# Fitting a minibinder to a Flavobacteriales terpene synthase

How can a small helical protein cover a strip of aromatic and aliphatic side chains while accommodating the polar groups around it? This site on a terpene synthase from Flavobacteriales poses that problem.

Target sequence: MALSRDEFRPYADDYWFERWAKGFYRYITYGVMEETPYKHSDRYPTVDNLLMIREYSISMYTFGEPVELSIGYIVPRHISEHPVIERLKALMCRIIAIQNDLASLRKELDIESEKLNIVIVLQHEHNISLEEACKETMRIHDDYVNELERLHKGLSHFSFYDENVEKFIYHMKLMISGLGVWSYKGHSVRYAGSKNFPVPEYGKN

Starting binder, 75 residues: MKFSEVMKELSKLDQEFASYMSSGNYDKALEVLKKMIKMFEKTSKKAYKVMKKFYKVMKSGELNREKLEEIRKEI

The two are predicted to dock like this:
């Protein structure tokens, strides 16, 4: 009988929980906490600082865990912590954050307290029209997507690369594509972390 | 509980937590955090201790960088 992924080895499971806790720490500390000063003031972050904040506040650094479950593969520490894999994850988080902000833009323009939107911050920082800010937002998004595609194509050059790593990255990209299509159709699913798959109130209104 | 079942439930709770945080429903976010802590109690002593400290910091109503740094060092 083949060894299943449900057989727990203490070291491997300890790493998974450690990684989960680190993701939660980053979400709270680099995401939620860094948003707080702007929510309670007239200040706007720079676009670059907001992109860093949204990378974590989008709450998607733990989104690899559902992918690991679905494909039956837990990414080992030396692969998960490899700089190219970390960059791929960061790009995915930023892409989702931008897609979420584009999808929620109309709603957030109506709510003054929702100024932490990349389009709105671009408009403020560069003193440009909403239309110009949307175009620049799309350019930033497309640059991240292009970098992600180039890094993914180059993964086979690393010694850790195998079919499981390919499957992991492929399914992560599918999740991004599904979120992008859903958000782009103008359906705002701004749930806590902007994952676009709601708990009980999905699709309400 | 099998590890796959833990992963599935934590993914669900994580999504619920992030949803309540984003909508400003912090009381319900804290309730979800308690459910996550309960799952860690039987699966990982380290995560359990760390997440309990997160709960105390968040329940206090003031996110304190010094206390969060202490938590980071324990991870």
């Amino acid at each position: 009988m083949a060894l299943s992924r449900d057989e727990f080895r203490p070291y491997a499971d300890d790493y998974w929980f450690e990684r989960w806790a680190k993701g939660f720490y980053r979400y709270i500390t680099y995401g939620v906490m860094e948003e707080t000063p702007y929510k309670h003031s007239d200040r706007y972050p720079t676009v670059d600082n907001l992109l860093m904040i949204r990378e974590y506040s989008i709450s998607m650094y733990t989104f690899g865990e559902p992918v690991e479950l679905s494909i039956g593969y837990i990414v080992p520490r030396h692969i998960s912590e490899h700089p190219v894999i970390e960059r791929l994850k960061a790009l995915m988080c930023r892409i989702i954050a931008i897609q979420n902000d584009l999808a929620s833009l109309r709603k957030e323009l109506d709510i003054e307290s929702e100024k932490l939107n990349i389009v709105i911050v671009l408009q403020h920082e560069h003193n440009i029209s909403l239309e110009e800010a949307c175009k620049e937002t799309m350019r930033i998004h497309d640059d991240y997507v292009n970098e992600l595609e180039r890094l993914h194509k180059g993964l086979s050059h690393f010694s850790f690369y195998d079919e499981n790593v390919e499957k992991f990255i492929y399914h992560m990209k599918l999740m991004i594509s599904g979120l992008g299509v859903w958000s782009y159709k103008g359906h705002s699913v701004r749930y806590a972390g902007s994952k676009n798959f709601p708990v009980p109130e999905y699709g309400k209104n | 509980m099998k590890f796959s079942e833990v992963m599935k439930e934590l993914s669900k709770l994580d999504q619920e937590f992030a949803s309540y945080m984003s909508s400003g429903n912090y009381d319900k976010a804290l309730e979800v955090l308690k459910k996550m802590i309960k799952m860690f109690e039987k699966t990982s002593k380290k995560a359990y201790k760390v997440m309990k400290k997160f709960y105390k910091v968040m329940k206090s109503g003031e996110l304190n960088r010094e206390k969060l740094e202490e938590i980071r060092k324990e991870i």

The binder's four helices meet a surface that runs from target Trp16 and Phe17, through Trp20, Phe24 and Tyr25, to Ile28 and Met33. All structures and outcomes here are predictions, and none rests on a binding measurement. Every mutation is in the binder, and each mutant is compared with the running best, initially the starting design.

## G24E and R65Y

What happens when G24E and R65Y are made together? The mutant scores above the starting design and becomes the running best. Tyr65 keeps the arginine's contact with target Met33, trades a salt bridge to target Glu34 for a hydrogen bond, and adds packing against target Thr29. Glu24 only grazes target Lys39 and His40. The tyrosine seems the likelier contributor, but neither mutation is tested alone.

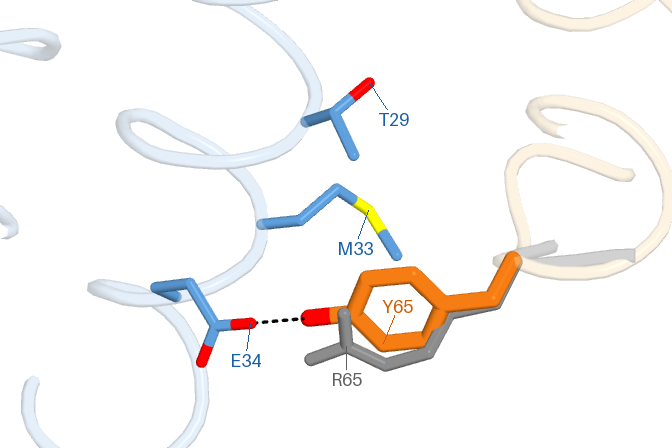
R65Y, with the old side chain in gray, the new one in orange, and target Thr29, Met33 and Glu34 in blue. The close-ups each come from a single predicted structure, whose polar contacts are dashed; the text follows the consensus of the predictions, so the two can differ.

## A47N

How does A47N in helix 3 fare? It is more likely to bind, by the model, and is carried forward. Alanine hardly reaches target Phe17, whereas asparagine rests against it and hydrogen-bonds to its backbone. Even a hydrophobic residue offers polar partners in its main chain.

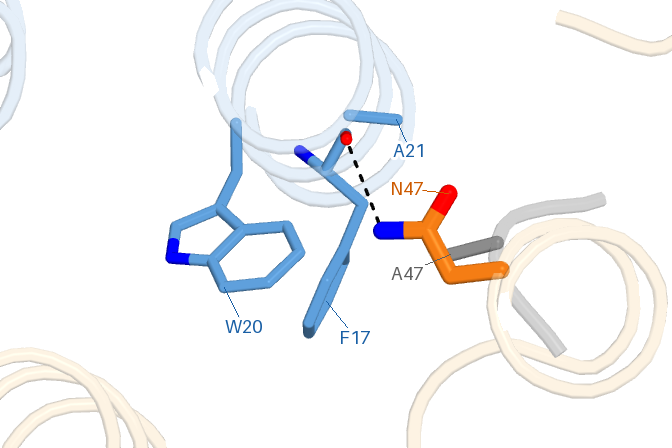
A47N beside target Phe17, Trp20 and Ala21.

## S44F and E69R

What follows from pairing S44F with E69R? The mutant scores far below the running best and cannot be placed reliably on the target. Beforehand, Ser44 lies against target Phe17 and Glu69 skims target Tyr25. A bulky ring may crowd the loop at position 44, though either mutation could be responsible.

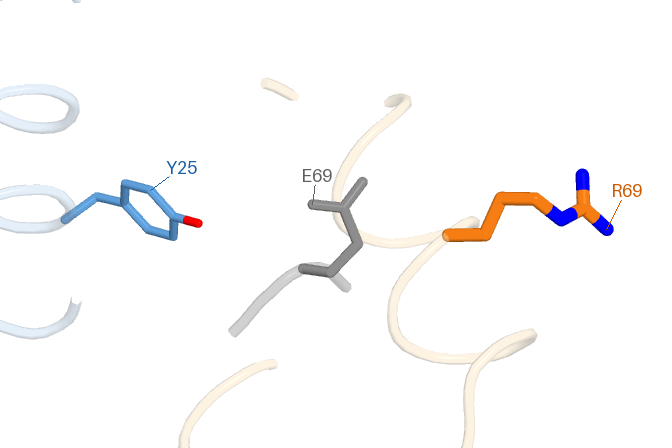
E69R near target Tyr25, with the mutant laid onto the earlier design's pose.

## L68Q

What does L68Q do in helix 4? The mutant is expected to be a far weaker binder, with no dependable bound structure. Leu68 nestles among target Tyr25, Ile28, Thr29 and Met33. A polar amide probably gains too little in this mostly nonpolar patch to repay the cost of shedding water.

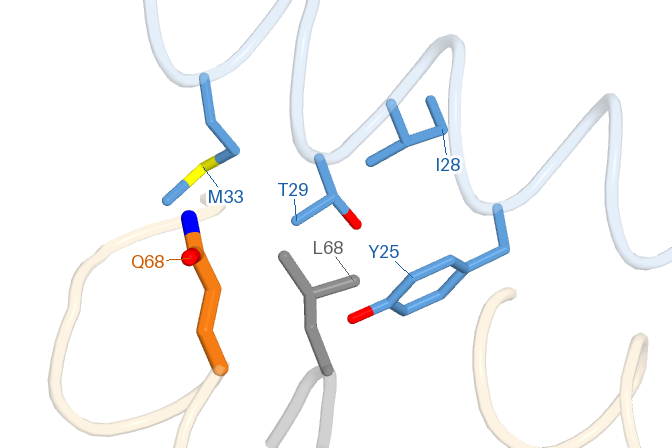
L68Q laid onto the earlier design's pose, among target Tyr25, Ile28, Thr29 and Met33.

## L63I

Does moving a methyl branch with L63I matter? The mutant scores about level with the running best, which stays unchanged. This loop residue keeps its contact with target Met33 and loses the one with target Ile28, which appears dispensable.

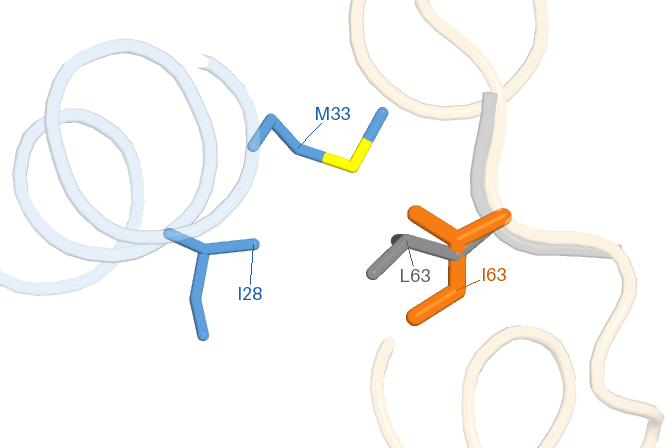
L63I beside target Ile28 and Met33.

## M1L

What comes of M1L at the N-terminus? The mutant is about as likely to bind, by the model, and is not kept. Methionine has no stable target contact, and leucine only brushes target Phe8.

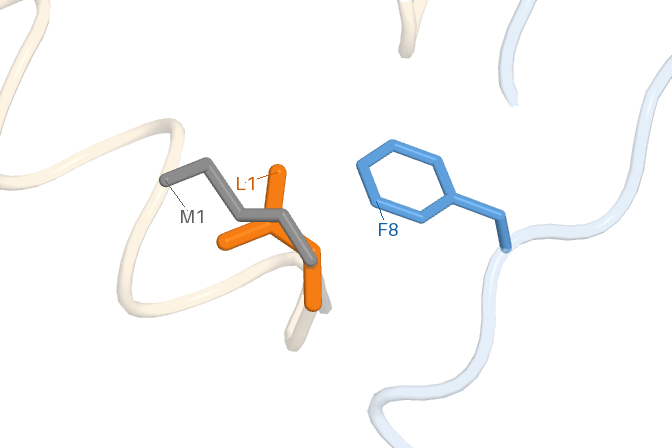
M1L near target Phe8.

## N64Q

How does lengthening a loop amide with N64Q turn out? It scores much the same, so Asn64 stays. Both amides sit at the fringe of target Met33, and the extra methylene finds no new partner.

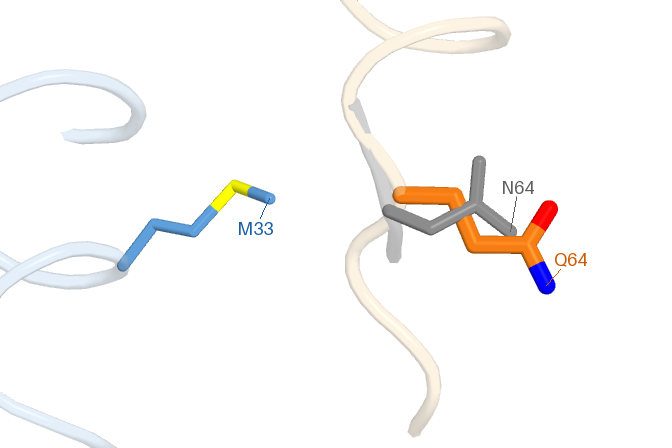
N64Q near target Met33.

## N47L

What is the effect of N47L, which puts a hydrocarbon in place of an amide? The mutant is far less likely to bind, by the model. Leucine packs against target Trp20 and Ala21 but gives up both the packing and the backbone hydrogen bond at target Phe17. Since alanine also trails asparagine, that specific interaction probably matters more than hydrophobic bulk.

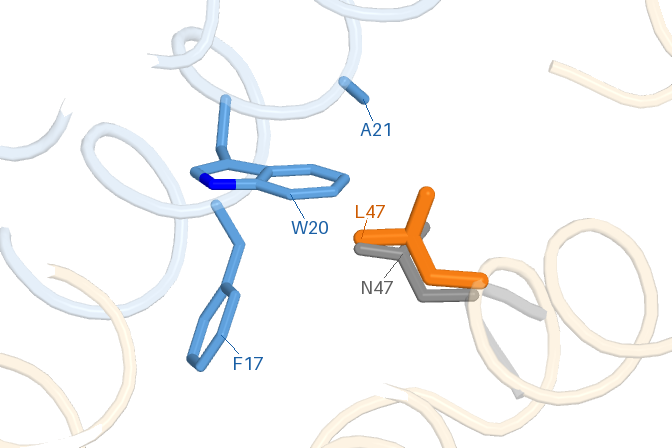
N47L with target Phe17, Trp20 and Ala21, the old binder laid onto the new pose.

## N64L

And the same exchange in a loop, N64L? This mutant scores below the running best. Leucine, like asparagine, scarcely meets target Met33, so local contacts do not explain the drop. Because glutamine is tolerated, the position may prefer a polar side chain.

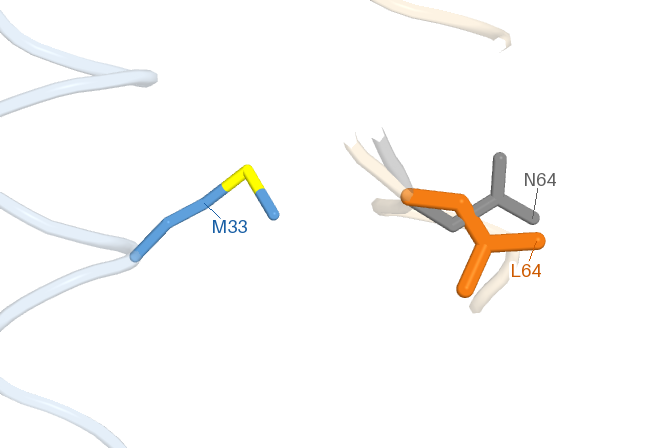
N64L near target Met33.

## E24Y

How does the design respond to E24Y? It is expected to bind about equally well, and Glu24 is retained. Tyrosine lies against target Lys39, where glutamate only grazes that lysine and target His40. Closer contact at this edge brings no evident benefit.

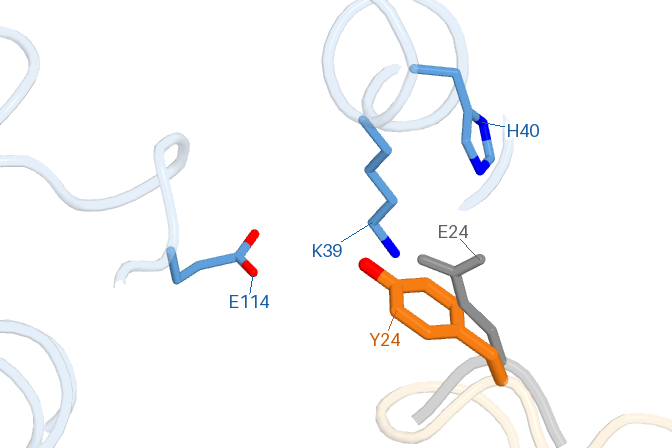
E24Y with target Lys39, His40 and Glu114.

## T43S

What happens when T43S removes a methyl group from helix 2? The mutant is expected to be a much weaker binder. Serine still touches target Phe17, but binder Asn47 loses its hydrogen bond to that residue's backbone, and binder Asp14 loses its bond to target Trp20. Threonine's branch may help hold the surrounding interface in register.

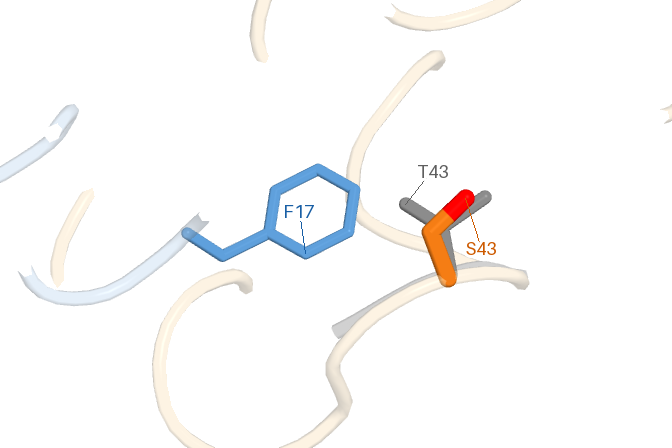
T43S against target Phe17.

## F40E

Where does F40E leave the design? It scores far below the running best. Phe40 packs against target Phe17 and Trp20, while glutamate makes only glancing contact with the tryptophan. Losing the ring and placing a charge beside aromatic surfaces probably both contribute.

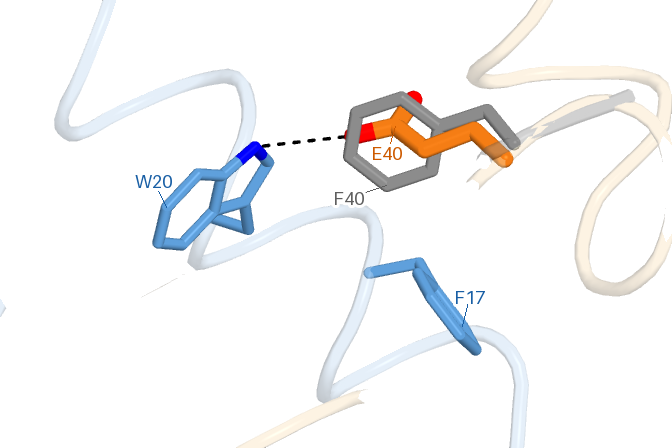
F40E beside target Phe17 and Trp20.

## F54V

What does F54V do in helix 3? The mutant is much less likely to bind, by the model. Valine still reaches target Phe24, Tyr25 and Ile28, but the binder shifts and its Asn47 loses the hydrogen bond to target Phe17. The smaller side chain may keep its partners only by disturbing the fit elsewhere.

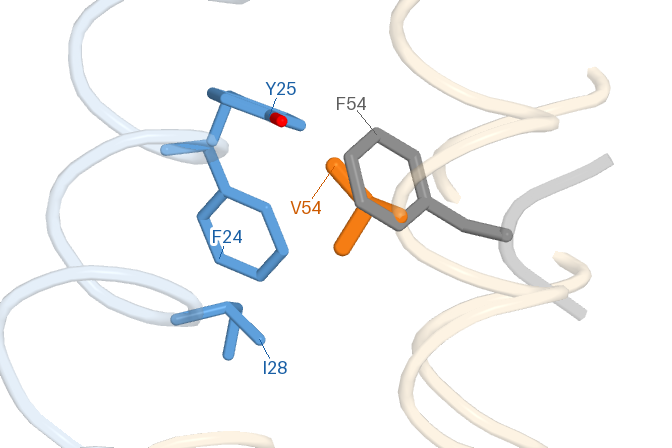
F54V among target Phe24, Tyr25 and Ile28.

## K2A and D14A

What results from combining K2A and D14A? The mutant scores on a par with the running best and is not adopted. Position 2 loses contact with target Asp6, and position 14 loses hydrogen bonds to target Trp20 and Thr62. Removing Asp14 also removes a negative charge near target Glu65, which may offset those losses.

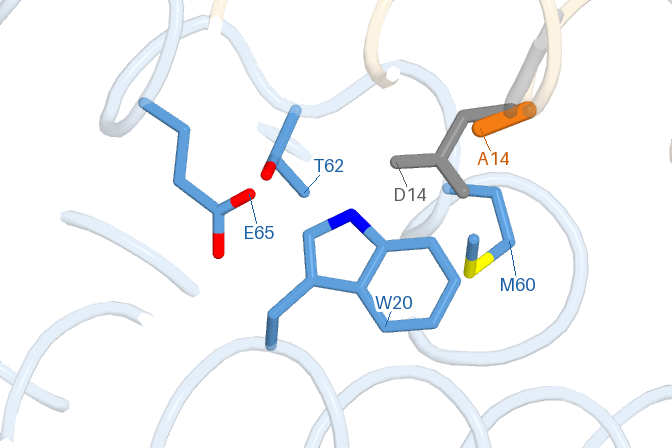
D14A with target Trp20, Met60, Thr62 and Glu65.

## N47A and R72E

How do N47A and R72E fare together? The mutant is expected to be a weaker binder. Glu72 keeps the packing against target Tyr25 and adds a hydrogen bond to it, while Ala47 forfeits the backbone bond to target Phe17. The earlier A47N result points to position 47 as the likely cause, leaving the effect of R72E alone unknown.

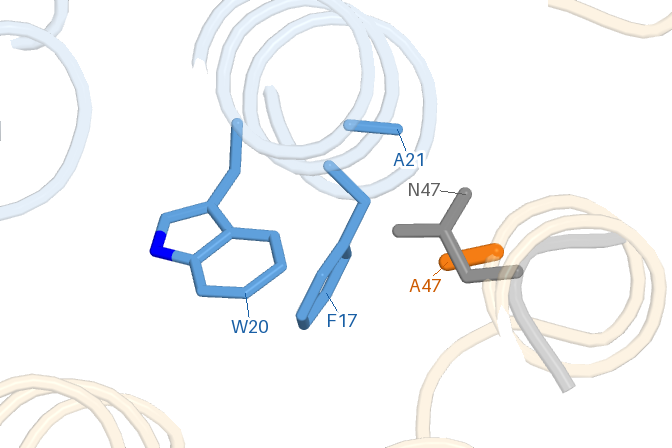
N47A beside target Phe17, Trp20 and Ala21.

## I75V

Does trimming the last side chain with I75V change anything? The mutant is about as likely to bind, by the model, and Ile75 stays. Valine holds on to target Ala21 and Tyr25, and losing contact with target Lys22 appears to cost little.

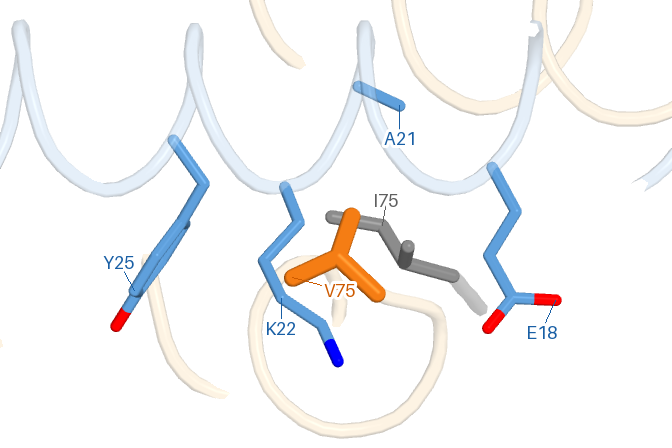
I75V with target Glu18, Ala21, Lys22 and Tyr25.

## F3T and F17M

What do F3T and F17M do in helix 1? The mutant scores far below the running best, and the binder settles in a shifted position. Thr3 leaves target Trp16 and Phe17 for target Pro10 and the backbone of target Glu7. Binder Met17 retains target Phe24 but loses target Tyr27 and Ile28. Lost aromatic packing is a plausible cause, although the two effects cannot be separated.

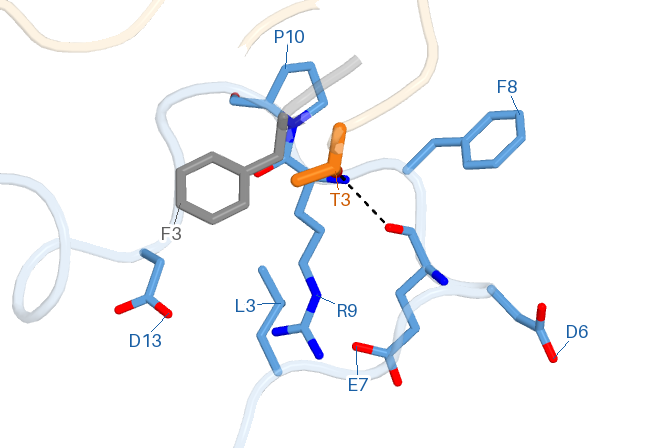
F3T near target Asp6, Glu7, Pro10 and Asp13.

## The final design

The overall best carries G24E, A47N and R65Y. It scores far above the starting design, and its interface is predicted with confidence.

Final sequence: MKFSEVMKELSKLDQEFASYMSSENYDKALEVLKKMIKMFEKTSKKNYKVMKKFYKVMKSGELNYEKLEEIRKEI

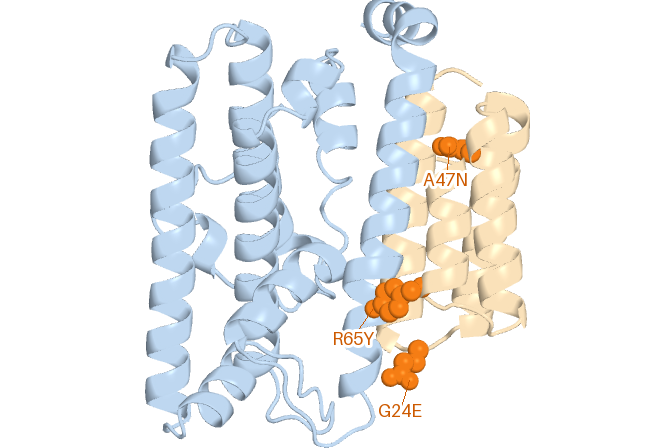
The final complex, with the target in pale blue, the binder in pale orange, and the side chains from G24E, A47N and R65Y as orange spheres.

## What this target wants

The predictions favor substantial hydrophobic side chains along the target's nonpolar strip: binder Phe40 against target Phe17 and Trp20, binder Phe54 against target Phe24, Tyr25 and Ile28, and binder Leu68 between target Tyr25 and Met33. Aromatic rings at binder positions 3, 17 and 65 also appear favorable, though that evidence comes from paired mutations.

Around target Phe17, the predictions favor a precise fit, with binder Asn47 hydrogen-bonding to the backbone and binder Thr43 packed alongside. Binder positions 1, 24, 63 and 75 tolerate the alternatives tried, as do 2 and 14 together, and position 64 seems best kept polar.

The changes to avoid, by the model, are polar or charged replacements at binder positions 40 and 68, smaller side chains at 43 and 54, the S44F and E69R pair, and trading the hydrogen bond at 47 for hydrophobic contact.